User: Which surface does this minibinder cover? Its target is a SOS1/NGEF-like PH domain-containing protein from Rhabditomorpha.

Target: MDSFEVAEGDEPSKERYVFLFKNKLMITDKNDRTTPATYTHCATIRLDKYTVTTHALHEDTIILKPKELGLPQFSLKPKDSGTAEYVRKAWLKDIAEEQEAYGKRAF

Starting binder: SNAKEFAYELIEDAREALEDAGEDPEEIEALIANAYNAMEVIEDEEDMLLFIIGIFSNYVEKVAASGGGSSSRVRRLRRLLRRALREAA

Computed backbone of the complex, before any changes:
């Protein structure tokens, strides 16, 4: 799990905590006012329904473009400036590996 | 539903493992309450299970990162979560 500035569709970006599972990204909101912090489910992204890319001019941002009408686009920008490059590269690689693995199972 | 029965068993097994590991009772109850609330509000059964596994895994990693021999105390919970993840997927 890592924190990102996440924008869903046309909504403003907000800090979210993102989990990667097989074929899914899970977007959550953290409530720091509790001890320990608690989490709320915001969205689940099925990776087989998305194309992953980075913007040519905004290389710090991961873009998830939907393959289907009616699904929102997502953008994920790593929150921690000290490790942002490593986080982007690691997450892009891990997401690509999950999509490739799912594609092989799908046919 | 079988997924809710599985989630209930996972949550109670996790509670027991955390109690046996000597975690703070108030912290255990907050984590368990978060998990039970997820069972009520997350409609997709797989998403509900994965969310619960995720918040428990995050807690385990925070405990392990706080130092010392704490990683050995959470080993039972880590094994429970790995098994649960395989069965949920």
């Amino acid at each position: 799990m890592d924190s990102f500035e996440v924008a869903e569709g046309d909504e403003p970006s907000k800090e979210r905590y993102v989990f990667l599972f097989k074929n899914k990204l899970m977007i959550t909101d953290k409530n720091d006012r509790t001890t320990p912090a608690t989490y709320t489910h915001c969205a689940t992204i099925r990776l087989d329904k998305y194309t992953v890319t980075t913007h040519a001019l905004h290389e710090d941002t991961i873009i998830l473009k939907p393959k289907e009408l009616g699904l929102p686009q997502f953008s994920l920008k790593p929150k921690d400036s000290g490790t942002a490059e490593y986080v982007r590269k690691a997450w892009l690689k891990d997401i690509a590996e999950e999509q490739e693995a799912y594609g092989k199972r799908a046919f | 539903s079988n997924a809710k029965e599985f989630a209930y068993e996972l949550i109670e097994d996790a509670r027991e493992a955390l109690e046996d590991a000597g975690e703070d009772p108030e912290e255990i109850e907050a984590l368990i309450a978060n998990a039970y609330n997820a069972m009520e509000v997350i409609e997709d059964e797989e998403d509900m299970l994965l969310f619960i596994i995720g918040i428990f895994s995050n807690y385990v990693e925070k405990v392990a990162a706080s130092g010392g021999g704490s990683s050995s105390r959470v080993r039972r919970l880590r094994r429970l979560l790995r098994r649960a993840l395989r069965e949920a997927a």

Model: Its second and third helices lie across several target strands and an adjoining loop. All structures and outcomes discussed here are computed, not measured.

User: Change alanine 30 to leucine and asparagine 34 to arginine. Which binds more tightly, mutant or start?

Model: The start, by a wide predicted margin. In helix 2, Ala30 grazes the target loop, while Asn34 rests on target Thr38 and hydrogen-bonds to the Tyr39 backbone. The mutant cannot be placed reliably; arginine may be too long to keep that bond.

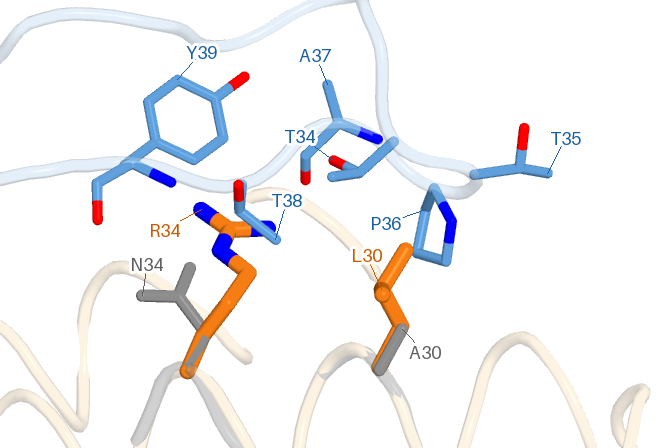
Alanine 30 to leucine and asparagine 34 to arginine near target Pro36 and Tyr39, with old side chains gray, new ones orange and target residues blue. Each close-up shows one of several predicted models, with close polar atoms joined by dashes; the text counts only contacts that most of the models share.

User: Would glutamate 27 to aspartate, leucine 50 to methionine and lysine 62 to isoleucine enhance or reduce affinity?

Model: They are expected to reduce it sharply. Originally, Glu27 meets target Pro36, Leu50 meets target Phe21, and Lys62 has no stable partner. No dependable arrangement emerges for the mutant, leaving the cause unclear.

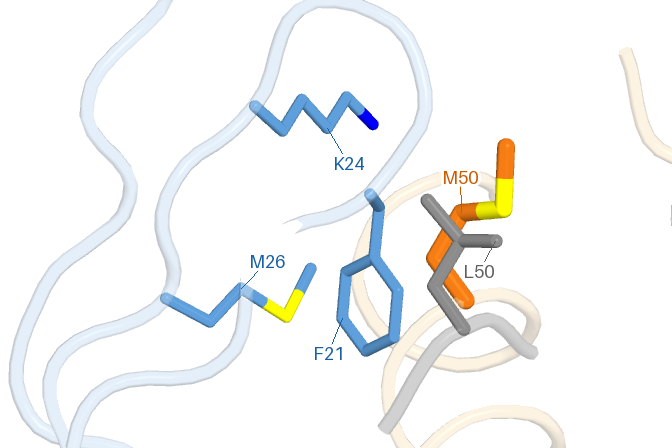
Leucine 50 to methionine beside target Phe21 and Met26.

User: What do isoleucine 42 to histidine, phenylalanine 51 to valine and isoleucine 55 to arginine do to binding?

Model: They greatly weaken predicted binding. Phe51, in helix 3, nestles among target Met26, Thr28, Tyr39, Thr40 and His41, flanked by binder Ile42 and Ile55. The mutant's placement is uncertain, plausibly because removing the ring and making its neighbours polar dismantles a hydrophobic patch.

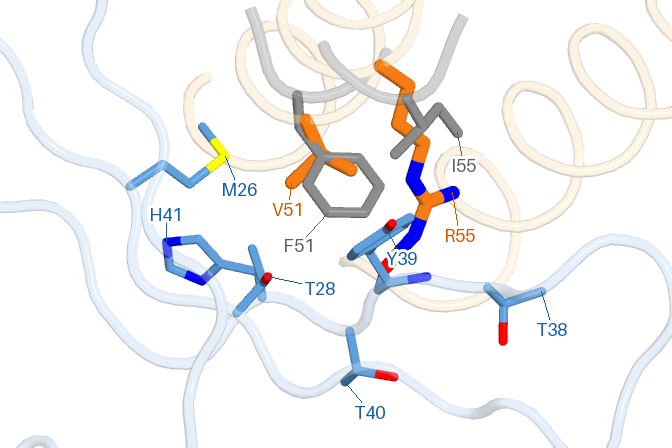
Phenylalanine 51 to valine and isoleucine 55 to arginine near target Met26 and Tyr39.

User: Is there an affinity gain from glutamate 27 to leucine, asparagine 34 to serine and lysine 62 to tyrosine?

Model: No, modelled affinity falls steeply. Leu27 extends its contact from target Pro36 to Thr34 and Thr35, and Tyr62 joins that loop. Ser34 keeps the backbone bond and adds one to target Thr40. But the binder shifts, separating Glu46 from target Lys24 and Asp47 from target Thr44, which may outweigh those additions.

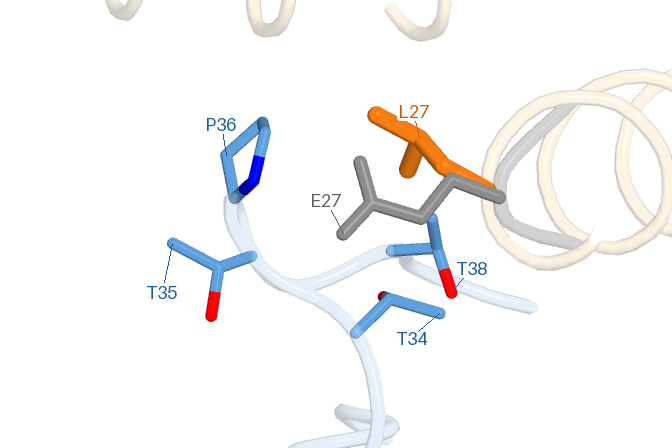
Glutamate 27 to leucine beside target Thr34, Thr35 and Pro36.

User: Compare alanine 30 to isoleucine plus glycine 54 to leucine with the start. Which binds more tightly?

Model: The mutant is predicted to, and it becomes the working design. Gly54 hardly reaches target Phe19 and Phe21, whereas Leu54 lies against both rings. Ile30 turns a glancing touch into packing on target Pro36. Burying more nonpolar surface probably helps, though neither substitution is tested alone.

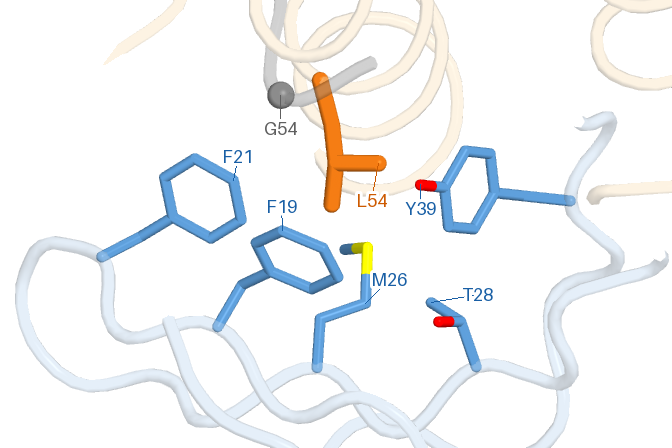
Glycine 54 to leucine beside target Phe19 and Phe21.

User: On that design, are isoleucine 42 to phenylalanine, phenylalanine 51 to tyrosine and leucine 54 to threonine enhancing or reducing?

Model: They are expected to be strongly reducing. The original residues cover target His41, the patch around Met26, and the two phenylalanines, respectively. The new contacts are unresolved, but threonine offers those rings less nonpolar surface.

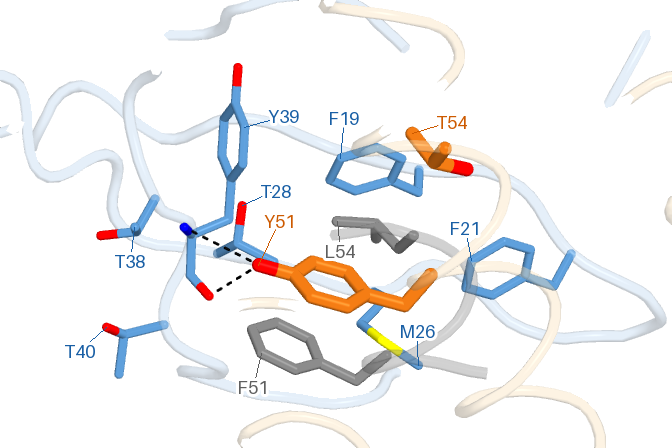
Phenylalanine 51 to tyrosine and leucine 54 to threonine near target Phe19, Phe21 and Met26.

User: What does phenylalanine 51 to tyrosine do alongside leucine 54 to serine?

Model: Computed binding weakens severely. Even with binder Ile42 retained, no convincing complex forms. Serine probably leaves target Phe19 and Phe21 uncovered, and tyrosine may bury a hydroxyl without a partner.

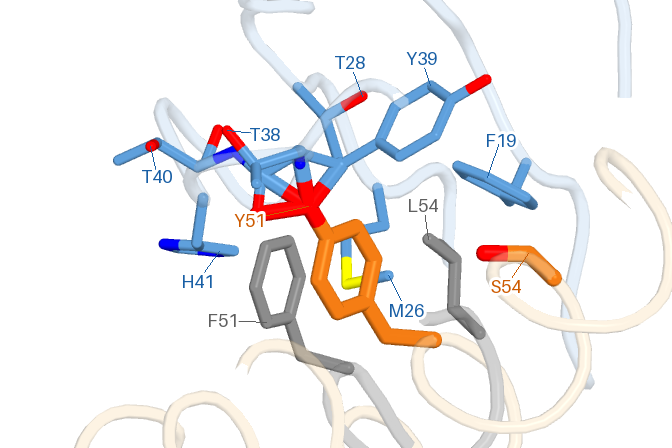
Phenylalanine 51 to tyrosine and leucine 54 to serine near target Phe19, Thr28 and Tyr39.

User: Do leucine 54 to tyrosine and asparagine 58 to tryptophan gain affinity?

Model: No, predicted affinity drops heavily. Tyr54 still touches both target phenylalanines and adds Met1. However, Asn58 lies against target Phe19 and Tyr39 and hydrogen-bonds to the latter, while Trp58 reaches only Met1. The larger rings may fit this space poorly.

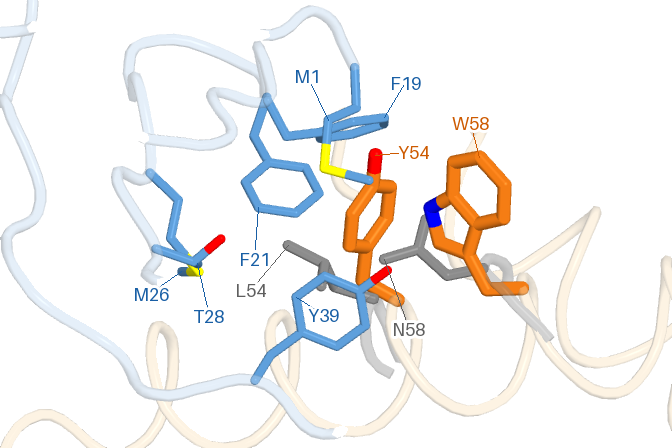
Leucine 54 to tyrosine and asparagine 58 to tryptophan near target Met1, Phe19 and Tyr39.

User: With leucine 50 to phenylalanine and lysine 62 to alanine, does the mutant or the working design bind more tightly?

Model: The working design, according to the prediction. Phe50 keeps target Phe21 and adds Met26, but binder Leu54 loses its hold on Phe21, suggesting crowding. Ala62 also gives up lysine's faint touch on target Pro36.

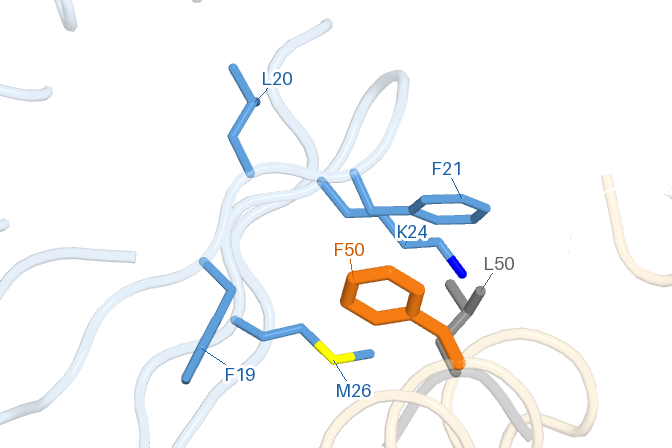
Leucine 50 to phenylalanine beside target Phe21 and Met26.

User: Should glutamate 46 to glutamine, aspartate 47 to serine and phenylalanine 51 to tyrosine raise or lower affinity?

Model: They are expected to lower it greatly. Both acids form salt bridges with target Lys24, which neutral replacements cannot do. The mutant has no settled position, and its tyrosine may share the blame.

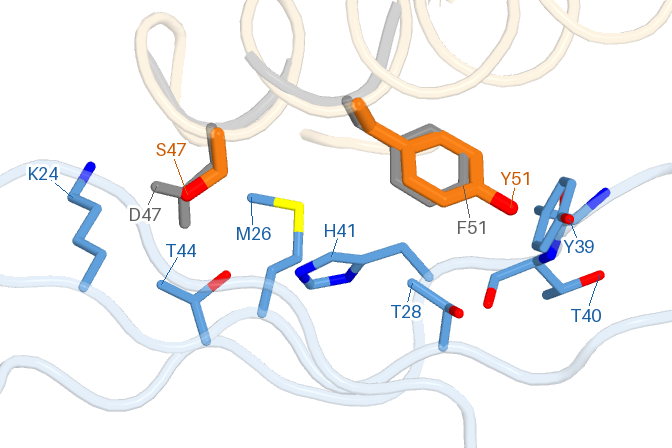
Aspartate 47 to serine and phenylalanine 51 to tyrosine near target Lys24, Met26 and Thr44.

User: How do glutamate 46 to lysine, phenylalanine 51 to tyrosine and lysine 62 to valine affect binding?

Model: Modelled binding becomes much weaker. A positive charge replaces a partner of target Lys24, so repulsion is plausible. With the geometry uncertain and binder Tyr51 present again, the effects cannot be separated.

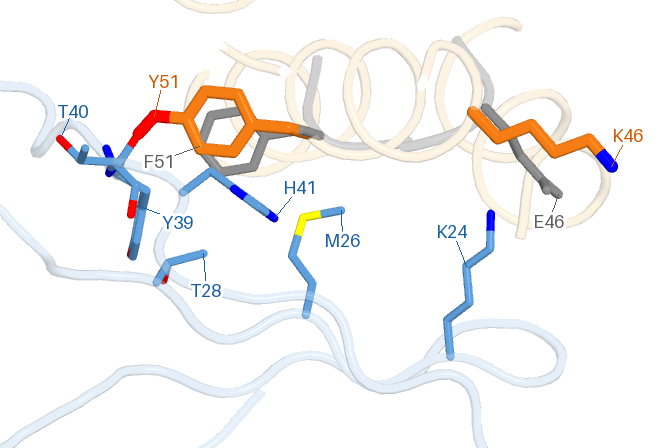
Glutamate 46 to lysine and phenylalanine 51 to tyrosine near target Lys24 and Tyr39.

User: Does leucine 50 to isoleucine with leucine 54 to lysine improve affinity?

Model: No, a large loss is predicted. Both leucines press against target Phe21, and the mutant finds no clear fit. Charge beside that ring is probably costly, and isoleucine's different branching may also disturb packing.

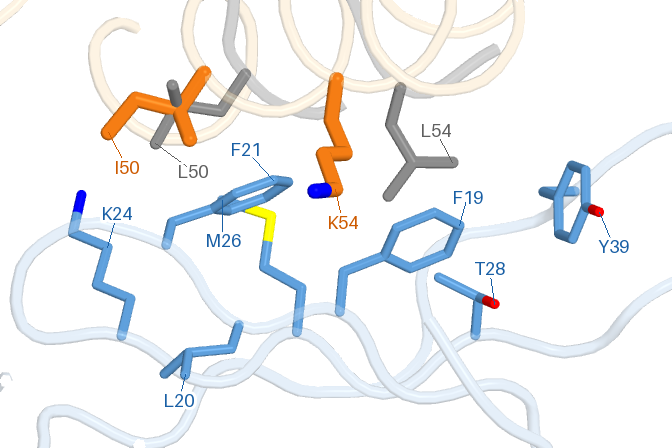
Leucine 50 to isoleucine and leucine 54 to lysine near target Phe19 and Phe21.

User: Take aspartate 47 to glycine, leucine 50 to alanine and phenylalanine 51 to glutamine. Which design binds more tightly?

Model: The working design is predicted to, by far. These substitutions remove a salt bridge to target Lys24 and nonpolar bulk over Phe21 and Met26, and no reliable complex results. Glycine may also loosen the helix.

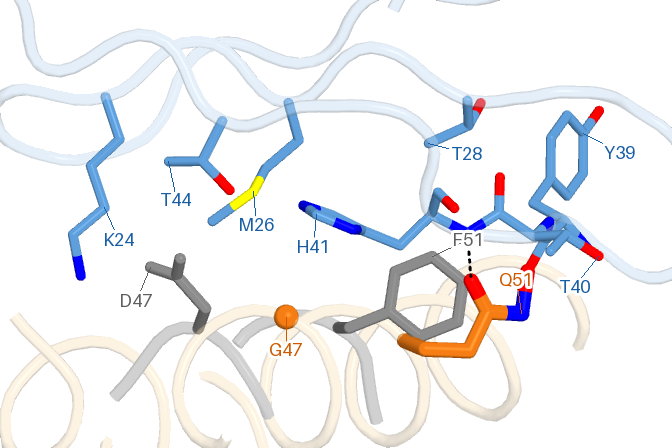
Aspartate 47 to glycine and phenylalanine 51 to glutamine near target Lys24, Met26 and His41.

User: Is asparagine 34 to isoleucine with aspartate 47 to methionine enhancing or reducing?

Model: It is expected to be sharply reducing. Neither new side chain can reproduce the hydrogen bonds to the target's Tyr39 backbone and Thr44, and methionine lacks the charge for Lys24. That could explain why the binder's position becomes doubtful.

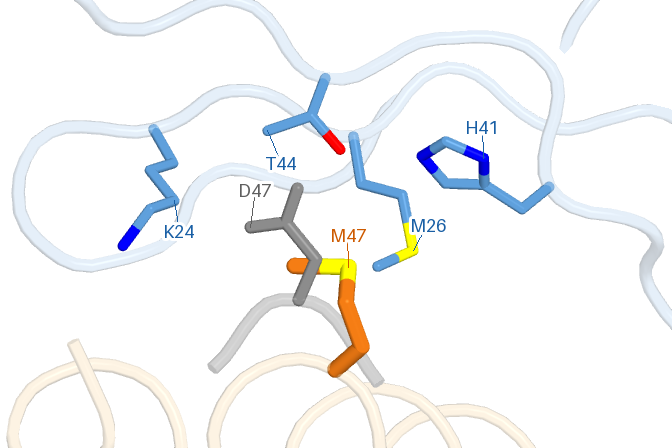
Aspartate 47 to methionine beside target Lys24 and Thr44.

User: What do leucine 31 to tyrosine and aspartate 47 to lysine do?

Model: They weaken predicted binding drastically. Leu31 normally leans on target Pro36, and Asp47 pairs with target Lys24. The new contacts cannot be assigned, but reversing the charge likely turns attraction into repulsion.

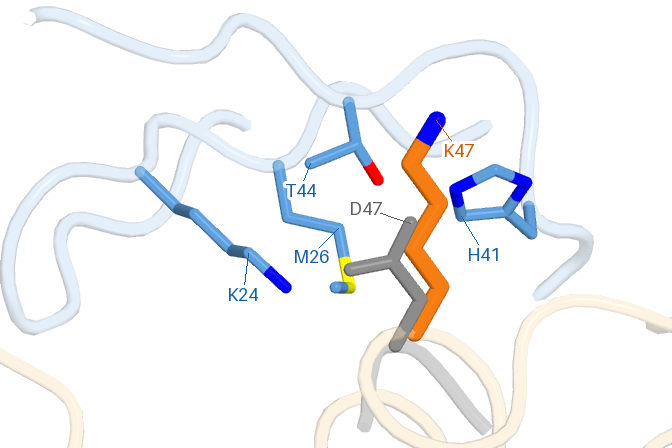
Aspartate 47 to lysine beside target Lys24 and Thr44.

User: Do phenylalanine 56 to leucine, asparagine 58 to leucine and valine 74 to phenylalanine gain affinity?

Model: Yes, predicted affinity improves, and all three are kept. Leu58 gives up the hydrogen bond to target Tyr39 but stays against it and Phe19, where a nonpolar side chain may suit better. Binder Asp47 gains a salt bridge to target Arg46. Positions 56 and 74 make no lasting target contact before or after, so any contribution is presumably indirect.

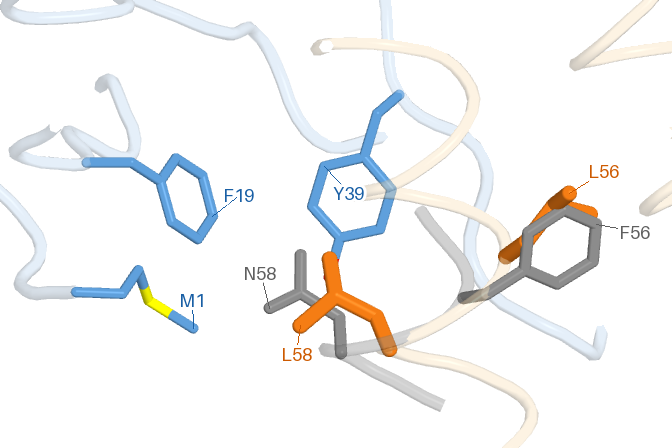
Asparagine 58 to leucine and phenylalanine 56 to leucine, with target Phe19 and Tyr39.

User: Which design is best overall?

Model: That one, carrying Ile30, Leu54, Leu56, Leu58 and Phe74. It is predicted to bind far better than the start, with a confidently modelled interface.

Its sequence: SNAKEFAYELIEDAREALEDAGEDPEEIEILIANAYNAMEVIEDEEDMLLFIILILSLYVEKVAASGGGSSSRFRRLRRLLRRALREAA

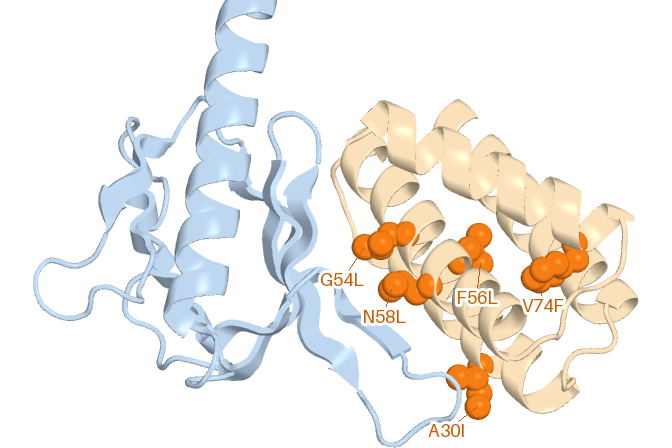
The final complex, with the target pale blue, the binder pale orange and substituted side chains as orange spheres.

User: What does this target want from a binder?

Model: The predictions favor a nonpolar face on helix 3: Phe51 against target Met26, Thr28 and Tyr39 through His41, with leucines at 50, 54 and 58 covering target Phe21, Phe19 and Tyr39. On one side, they favor acids at 46 and 47 facing target Lys24, with Asp47 also reaching target Thr44 and Arg46. On the other, they favor Ile30 on target Pro36 and Asn34 bonding to the target backbone.

They disfavor replacing binder Phe51, even with tyrosine, neutralizing or reversing those acids, putting polar residues at 54, and adding rings at 50, 54 or 58. Because every mutant combines substitutions, each preference remains an inference.